Target, a lipocalin-like domain-containing protein from Segetibacter: MKKSFFCLLLITLVSGSIKAQLANSKWKGVLELGSPVNVSFEFGKDTLAVMNLDQSSVLETMIYKVTNSTFTLVKVSGQSDCETSTIGKYKYEIKENTLILTTIEDVCEDRGPVLNNLKLVKNT

Starting design, a 66-residue minibinder: WSAKKEKEYYKKFSKLLEEIYERMRKRGMSEEDIEMFFDMIVEYYAKNGLEAEFEKKLEKMLNELQ

Predicted starting complex, target first:
Amino acid sequence: MKKSFFCLLLITLVSGSIKAQLANSKWKGVLELGSPVNVSFEFGKDTLAVMNLDQSSVLETMIYKVTNSTFTLVKVSGQSDCETSTIGKYKYEIKENTLILTTIEDVCEDRGPVLNNLKLVKNT
Amino acid sequence: WSAKKEKEYYKKFSKLLEEIYERMRKRGMSEEDIEMFFDMIVEYYAKNGLEAEFEKKLEKMLNELQ
Repeated sequence: MKKSFFCLLLITLVSGSIKAQLANSKWKGVLELGSPVNVSFEFGKDTLAVMNLDQSSVLETMIYKVTNSTFTLVKVSGQSDCETSTIGKYKYEIKENTLILTTIEDVCEDRGPVLNNLKLVKNT
Repeated sequence: WSAKKEKEYYKKFSKLLEEIYERMRKRGMSEEDIEMFFDMIVEYYAKNGLEAEFEKKLEKMLNELQ
């Protein structure tokens, strides 16, 4: 009884911490958009804004939702040719201050290949 | 904020949402994915009070989903 309860508590705490690390967080990296672009991925509660740090402008605004270790993206507005109706599905992994994205399924050519194997560093 | 406002958007835009649902289904999207998509966008637009923008977006999506 106590061992099972202790193990459940540990699993719950770890899972909660991982999910909470995306909401209200900012992550820097470089996107390959024909040339390298310095970006910030800025997660709100349920939105993701991709900021162009070189031009101080917004590249893309999306809605995100986390289910297990998968997150789903839907475009609201921005510079890509992605249709709003196109769902992007991604795995994410956070190791210390690094966020790693892996594309599961995204038919938008402006998004799927760009985000696959993308590494971002937490912006303090 | 509440699910009440989301229900109002589903009711008001039901005809547009039903047609978009059918077109997404014909493109091969699963019912599960379509429902997740609508949950995400209806919540976003209802939460931010963007009713006119939502109708405009839905009409654009219909055109994209030919």

The site spanned strands and neighbouring loops of the target. Binder helix 2 lay across a largely nonpolar patch formed by target Ile63, Thr72, Val74, Val76 and Ile87, with the charged Asp46, Lys65 and Lys89 around it. Helix 3 met the target loop carrying Glu83, Thr84 and Ser85, which helix 1 also reached. All structures were computed, and whether a mutation helped or hurt binding was a prediction that no measurement confirmed. Each design was made from, and compared with, the best one so far, called the parent sequence.

The first design carried Asp39Glu in helix 2, where the aspartate only grazed target Lys65. Predicted affinity stayed about level, and the mutation was not kept. Glutamate, one methylene longer, reached the lysine to form a salt bridge. An exposed ion pair competes with water, which may explain why it added so little.

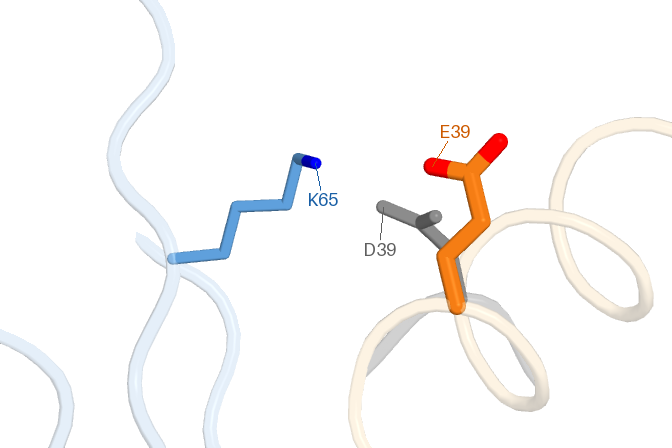
Asp39Glu beside target Lys65, with the old side chain in gray, the new one in orange and target residues in blue. In every panel, a dashed line is a polar contact in that particular model; only those that persist from model to model count as bonds in the text.

Met29Phe and Met40Leu came together. Met29, in a binder loop, rested on target Ile87, while Met40 in helix 2 lay against target Ile63, Tyr64, Lys65, Thr72 and Val74. The predicted effect was strongly negative. The binder could no longer be placed on the target with confidence, so there were no new contacts to interpret. A poor fit of either new side chain was possible, but the two could not be separated.

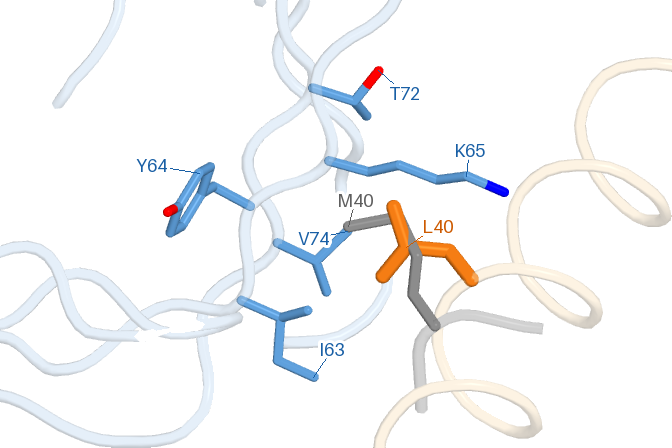
Met40Leu among target Ile63, Tyr64, Lys65, Thr72 and Val74.

The next design paired Met36Leu with Lys57His. Met36 in helix 2 touched target Thr72, and Lys57 in helix 3 hydrogen-bonded to target Thr84 and the backbone of Val76. Predicted affinity rose, and this became the parent sequence. Leu36 packed against target Ile87, and His57 lay on target Thr84 and bonded to its backbone. Binder Glu43 also traded an unfavourable approach to target Asp46 for a salt bridge with Lys65. Histidine may have held the loop at a smaller cost in flexibility than lysine, although neither mutation was tested alone.

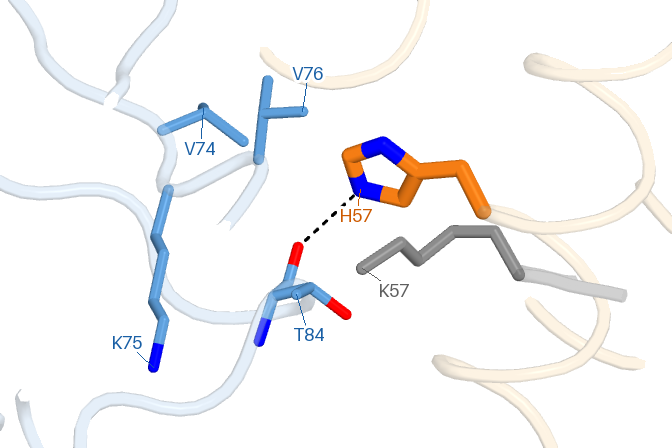
Lys57His with target Val74, Lys75, Val76 and Thr84.

Met24Leu and Lys60Gln changed a helix 1 residue touching target Ser85 and a helix 3 residue touching target Thr84. The predicted effect was neutral, so the parent sequence stood. Both replacements made only faint contact with those partners. Elsewhere, gains such as binder His57 against target Val76 appeared to offset losses such as the bridge from binder Glu43 to target Lys65.

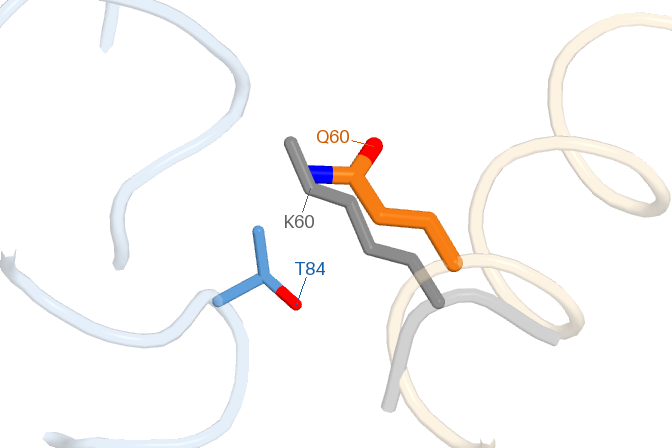
Lys60Gln next to target Thr84.

Phe37Trp, Glu43Leu and Leu65Glu were combined. In helix 2, Phe37 sat on target Val74 and Ser85, and Glu43 paired with target Lys65. Leu65, in the binder's C-terminal tail, leaned on target Ser85. This was a much poorer predicted binder, and its pose shifted. Trp37 added contact with target Ile87 and a bond to the Thr84 backbone, but binder His57 lost its own bond there. Leu43 had no stable partner, and Glu65 scarcely reached target Ser85. The larger ring may have displaced the binder just as two other contacts were weakened or removed.

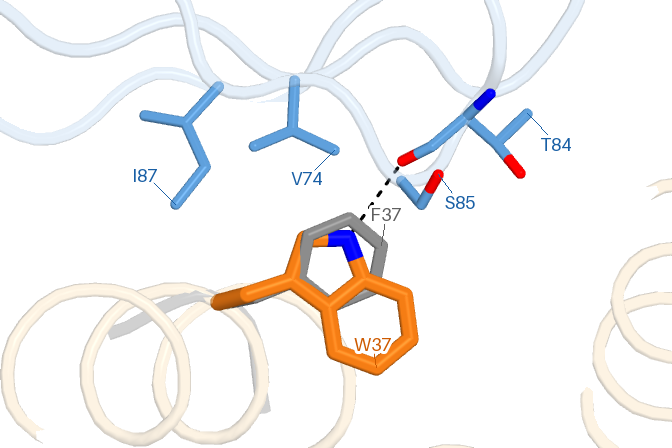
Phe37Trp with target Val74, Thr84, Ser85 and Ile87, the old binder laid onto the new pose.

Leu65Ile, on its own, altered the tail residue resting on target Ser85. It was predicted to weaken binding. Isoleucine still packed there, but neighbouring binder Glu64 lost a hydrogen bond to that serine. Branching closer to the backbone may have disturbed the end of helix 3, suggesting that shape mattered here as well as nonpolar character.

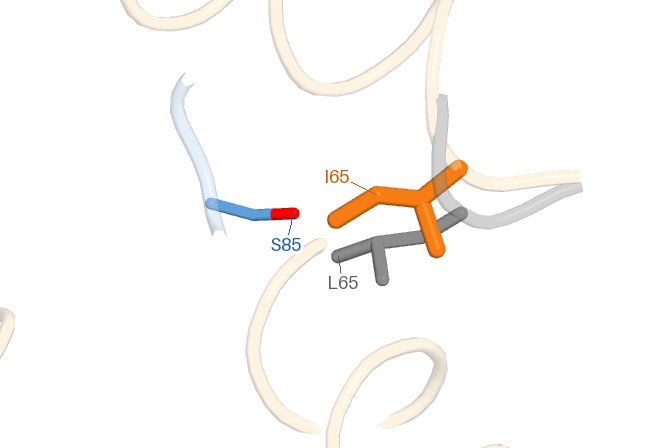
Leu65Ile beside target Ser85.

His57Asn and Lys60Phe replaced two helix 3 residues lying against target Thr84, with the histidine also bonded to its backbone. Predicted affinity fell. Phe60 maintained packing on the threonine, whereas Asn57 made no lasting target contact. Loss of the histidine's packing and hydrogen bond was the likelier cause, though the pair did not isolate it.

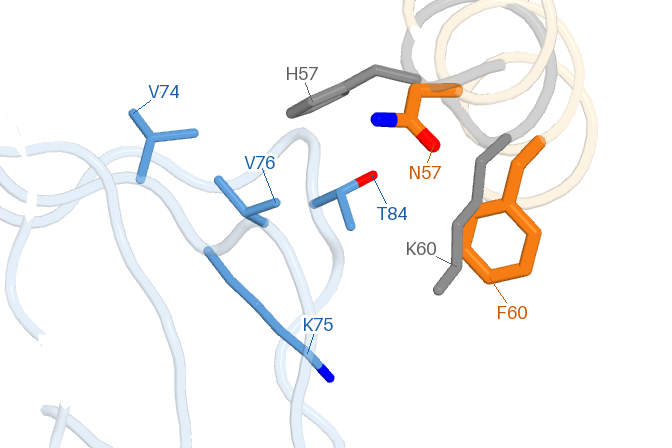
His57Asn and Lys60Phe with target Val74, Lys75, Val76 and Thr84.

Trp1Ser changed the binder's N-terminal residue, which had no stable contact with the target. The design was a better predicted binder and became the parent sequence. Ser1 made no such contact either, so the interface did not explain the gain.

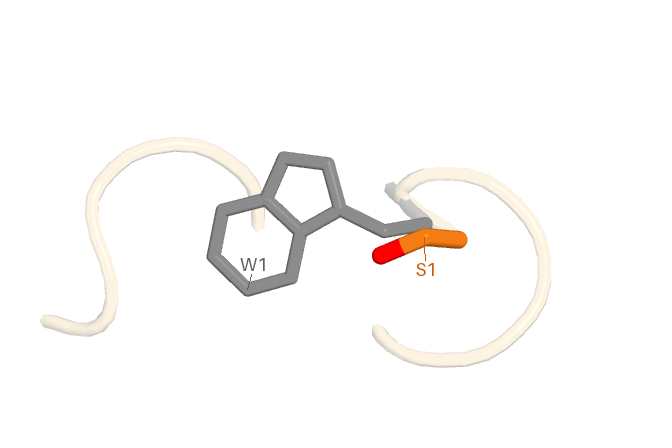
Trp1Ser, with no target residue near enough to be drawn.

Lys47Tyr, Glu64Lys and Leu65Gln followed. Binder Lys47 in helix 2 formed a salt bridge with target Asp46, close to Lys45. Binder Glu64 sat near the like charge of target Glu83 but hydrogen-bonded to the side chains and backbones of Thr84 and Ser85, and binder Leu65 packed on that same serine. Predicted affinity dropped sharply. Lys64 found no steady partner, while Tyr47 and Gln65 only brushed target Lys45 and Ser85, respectively. Any relief of charge repulsion was probably outweighed by the lost hydrogen bonds, salt bridge and packing.

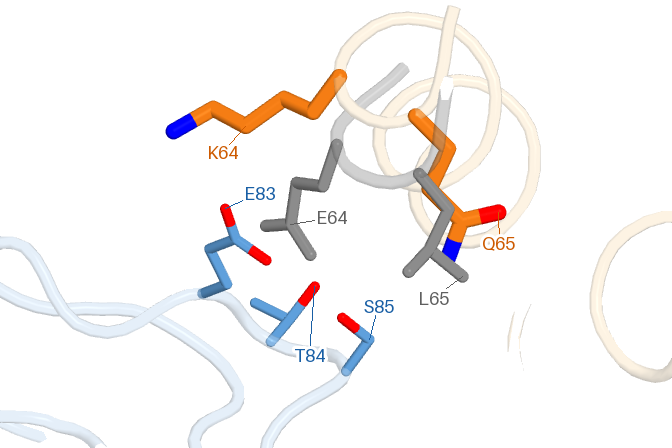
Glu64Lys and Leu65Gln by target Glu83, Thr84 and Ser85.

Leu65Ser put a small polar residue in place of the leucine covering target Ser85. The predicted effect was negative. Ser65 made no lasting contact, probably because it was too short, and new packing between binder Met61 and target Thr84 did not compensate.

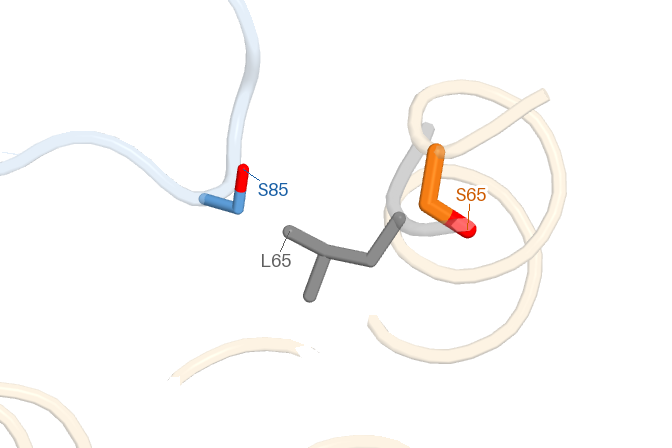
Leu65Ser near target Ser85.

Another design combined Asp39Glu, Met40Ile and Met61Asn. Asp39 had no steady partner, Met40 spread over the target's strand patch as far as Ile87, and Met61 in helix 3 touched target Ser85. Together they were predicted to strengthen binding, and all three entered the parent sequence. Glu39 bridged to target Lys65, and Ile40 retained contact with target Ile63, Lys65, Thr72 and Val74. Asn61 stayed on target Ser85 and added hydrogen bonds to the side chain and backbone of Thr84, while binder Lys60 bonded to the backbone of target Val76. A short amide plausibly suited this polar loop better than methionine. Asp39Glu had been neutral alone in the starting design, which pointed toward the other mutations or the combination.

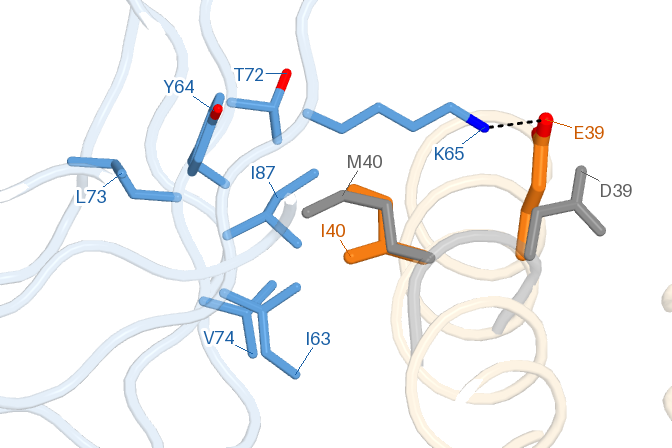
Met40Ile and Asp39Glu with target Ile63, Tyr64, Lys65, Thr72, Leu73, Val74 and Ile87.

Glu39Tyr then replaced the glutamate paired with target Lys65. Predicted binding was essentially unchanged, and Glu39 was retained. The tyrosine packed against the lysine, and binder Ile40 lost touch with target Val74. As in the first design, the salt bridge from this position seemed to be worth little.

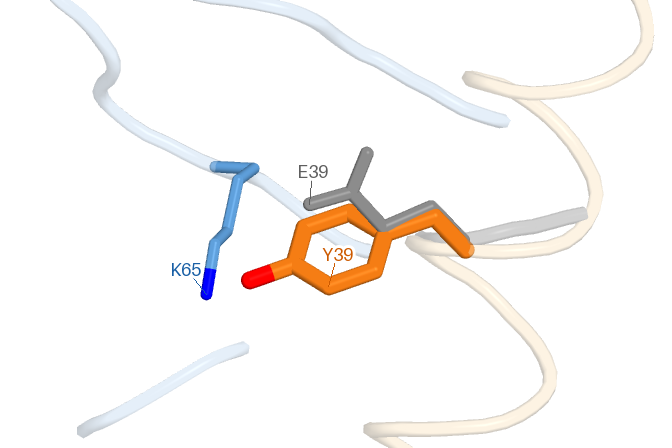
Glu39Tyr alongside target Lys65.

Phe37Leu and Ile41Glu lay a turn apart in helix 2. Phe37 contacted target Val74, Thr84, Ser85 and Ile87, whereas Ile41 only skimmed target Ile63 and Val74. The result was a poorer predicted binder. Leu37 kept just Val74 and Ser85 of its target partners, and Glu41 packed on the valine and bonded to the serine. Binder His57 lost its bond to the target Thr84 backbone. The cost of stripping water from a carboxylate beside nonpolar residues was a likely factor, perhaps compounded by the smaller residue at position 37.

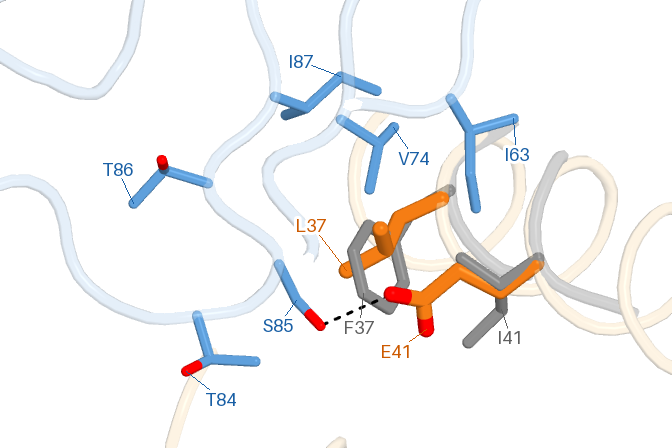
Phe37Leu and Ile41Glu with target Ile63, Val74, Thr84, Ser85, Thr86 and Ile87.

Asn61Gln lengthened the amide side chain that bonded to target Thr84 and rested on Ser85. This single mutation was predicted to weaken binding greatly. Gln61 hardly met the threonine and made neither hydrogen bond, and binder His57 lost its backbone bond too. Since the functional group was unchanged, the extra methylene probably put the amide out of register with the loop.

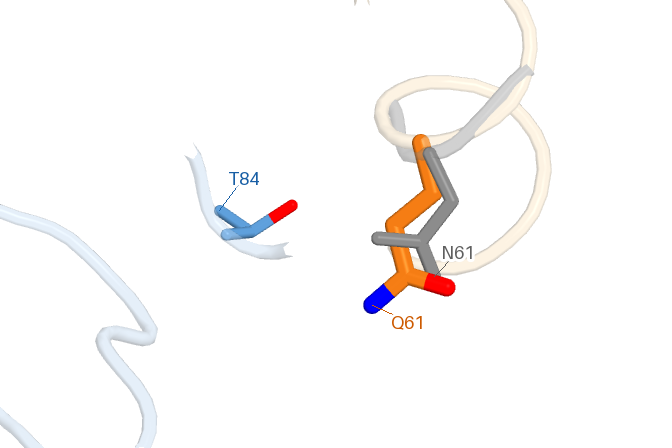
Asn61Gln at target Thr84, with the old binder superimposed on the new pose.

Met24Leu, Asp33Glu and Phe37Leu were made together. Met24 touched target Ser85, and Phe37 spanned target Val74 and the loop. Asp33 in helix 2 lay on target Ile87 and paired with Lys89, close to the like-charged Glu105. Predicted affinity held about steady, and the parent sequence was kept. Leu24 preserved its contact, while Glu33 lost the salt bridge and binder Asn61 lost part of its hold on the loop. Leu37 reached target Val74, Ser85 and Ile87, and binder Met29 and Leu36 also settled on that isoleucine, possibly making up the difference. Tolerance of Leu37 here suggested that Ile41Glu had been the larger problem in the earlier pair.

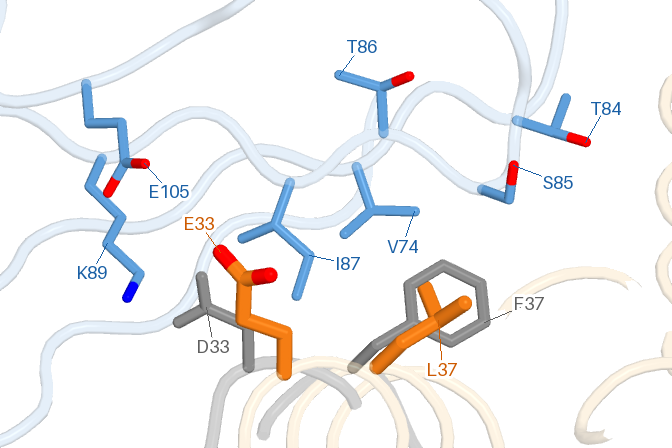
Phe37Leu and Asp33Glu with target Val74, Thr84, Ser85, Thr86, Ile87, Lys89 and Glu105.

Leu65Ser was repeated in the parent sequence that now carried Asn61, where the leucine still lay on target Ser85. Predicted affinity fell again. The serine had no stable contact, and binder His57, Asn61 and Glu64 each lost a hydrogen bond to the target loop's backbone. Leucine may therefore have helped to seat the polar residues of helix 3.

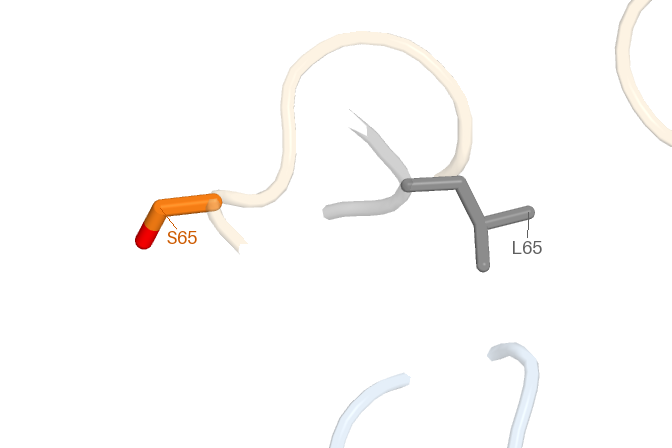
Leu65Ser, with the old binder laid onto the new pose and no target residue close enough to be drawn.

Arg27Asn changed the helix 1 residue that formed a salt bridge with target Glu83. The predicted effect was negligible, and the mutation was not carried forward. Asn27 did not engage the target, so this ion pair, probably exposed to water, appeared dispensable.

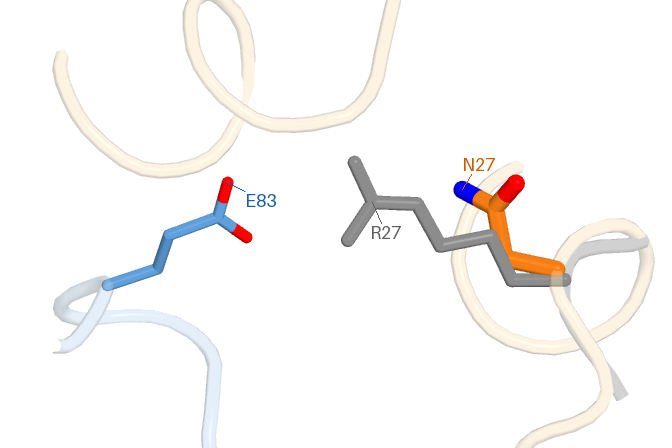
Arg27Asn near target Glu83.

Glu39Lys and Glu43Tyr replaced both helix 2 glutamates that paired with target Lys65. The design was a comparable predicted binder, and the parent sequence remained. Lys39 had no steady contact, and Tyr43 only grazed target Asp46. Losing both bridges with so little effect suggested that charge pairing on this edge contributed little.

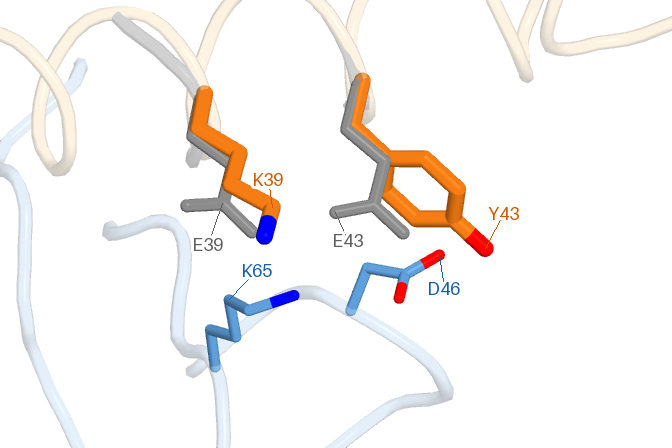
Glu43Tyr and Glu39Lys with target Asp46 and Lys65.

The best design overall carried Trp1Ser, Met36Leu, Asp39Glu, Met40Ile, Lys57His and Met61Asn. It was a far better predicted binder than the starting design, and its interface was modelled with confidence.

Final sequence: SSAKKEKEYYKKFSKLLEEIYERMRKRGMSEEDIELFFEIIVEYYAKNGLEAEFEKHLEKNLNELQ

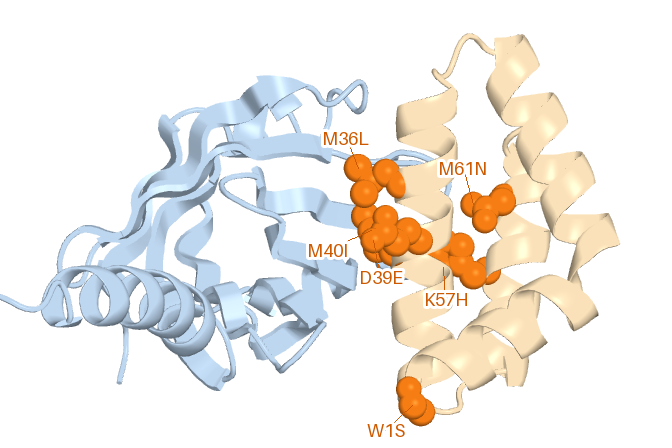
The whole final complex, with the target in pale blue, the binder in pale orange and the side chains that differ from the start as orange spheres.

The predictions favoured a binder that gripped target Thr84 and Ser85 with closely fitted hydrogen bonds, including bonds to their backbone. Binder His57, Asn61 and Glu64 supplied these, with Leu65 packed alongside. Single mutations gave the clearest evidence: asparagine was much preferred to glutamine at position 61, and leucine to isoleucine or serine at position 65. Support for His57 and Glu64 came from combined mutations and their contacts.

Over the target's nonpolar patch, the predictions favoured hydrophobic side chains on helix 2, with isoleucine or methionine at binder position 40 and phenylalanine at 37, where leucine was tolerated in one combination. Salt bridges from binder positions 27, 33, 39 and 43 appeared optional, and serine was preferred to tryptophan at position 1 for reasons the contacts did not show. The changes to avoid were lengthening Asn61, replacing Leu65 and removing hydrogen bonds to the loop. Glutamate at 41, tryptophan at 37 and the Met29Phe and Met40Leu pair also warranted caution, although none of those mutations was tested alone.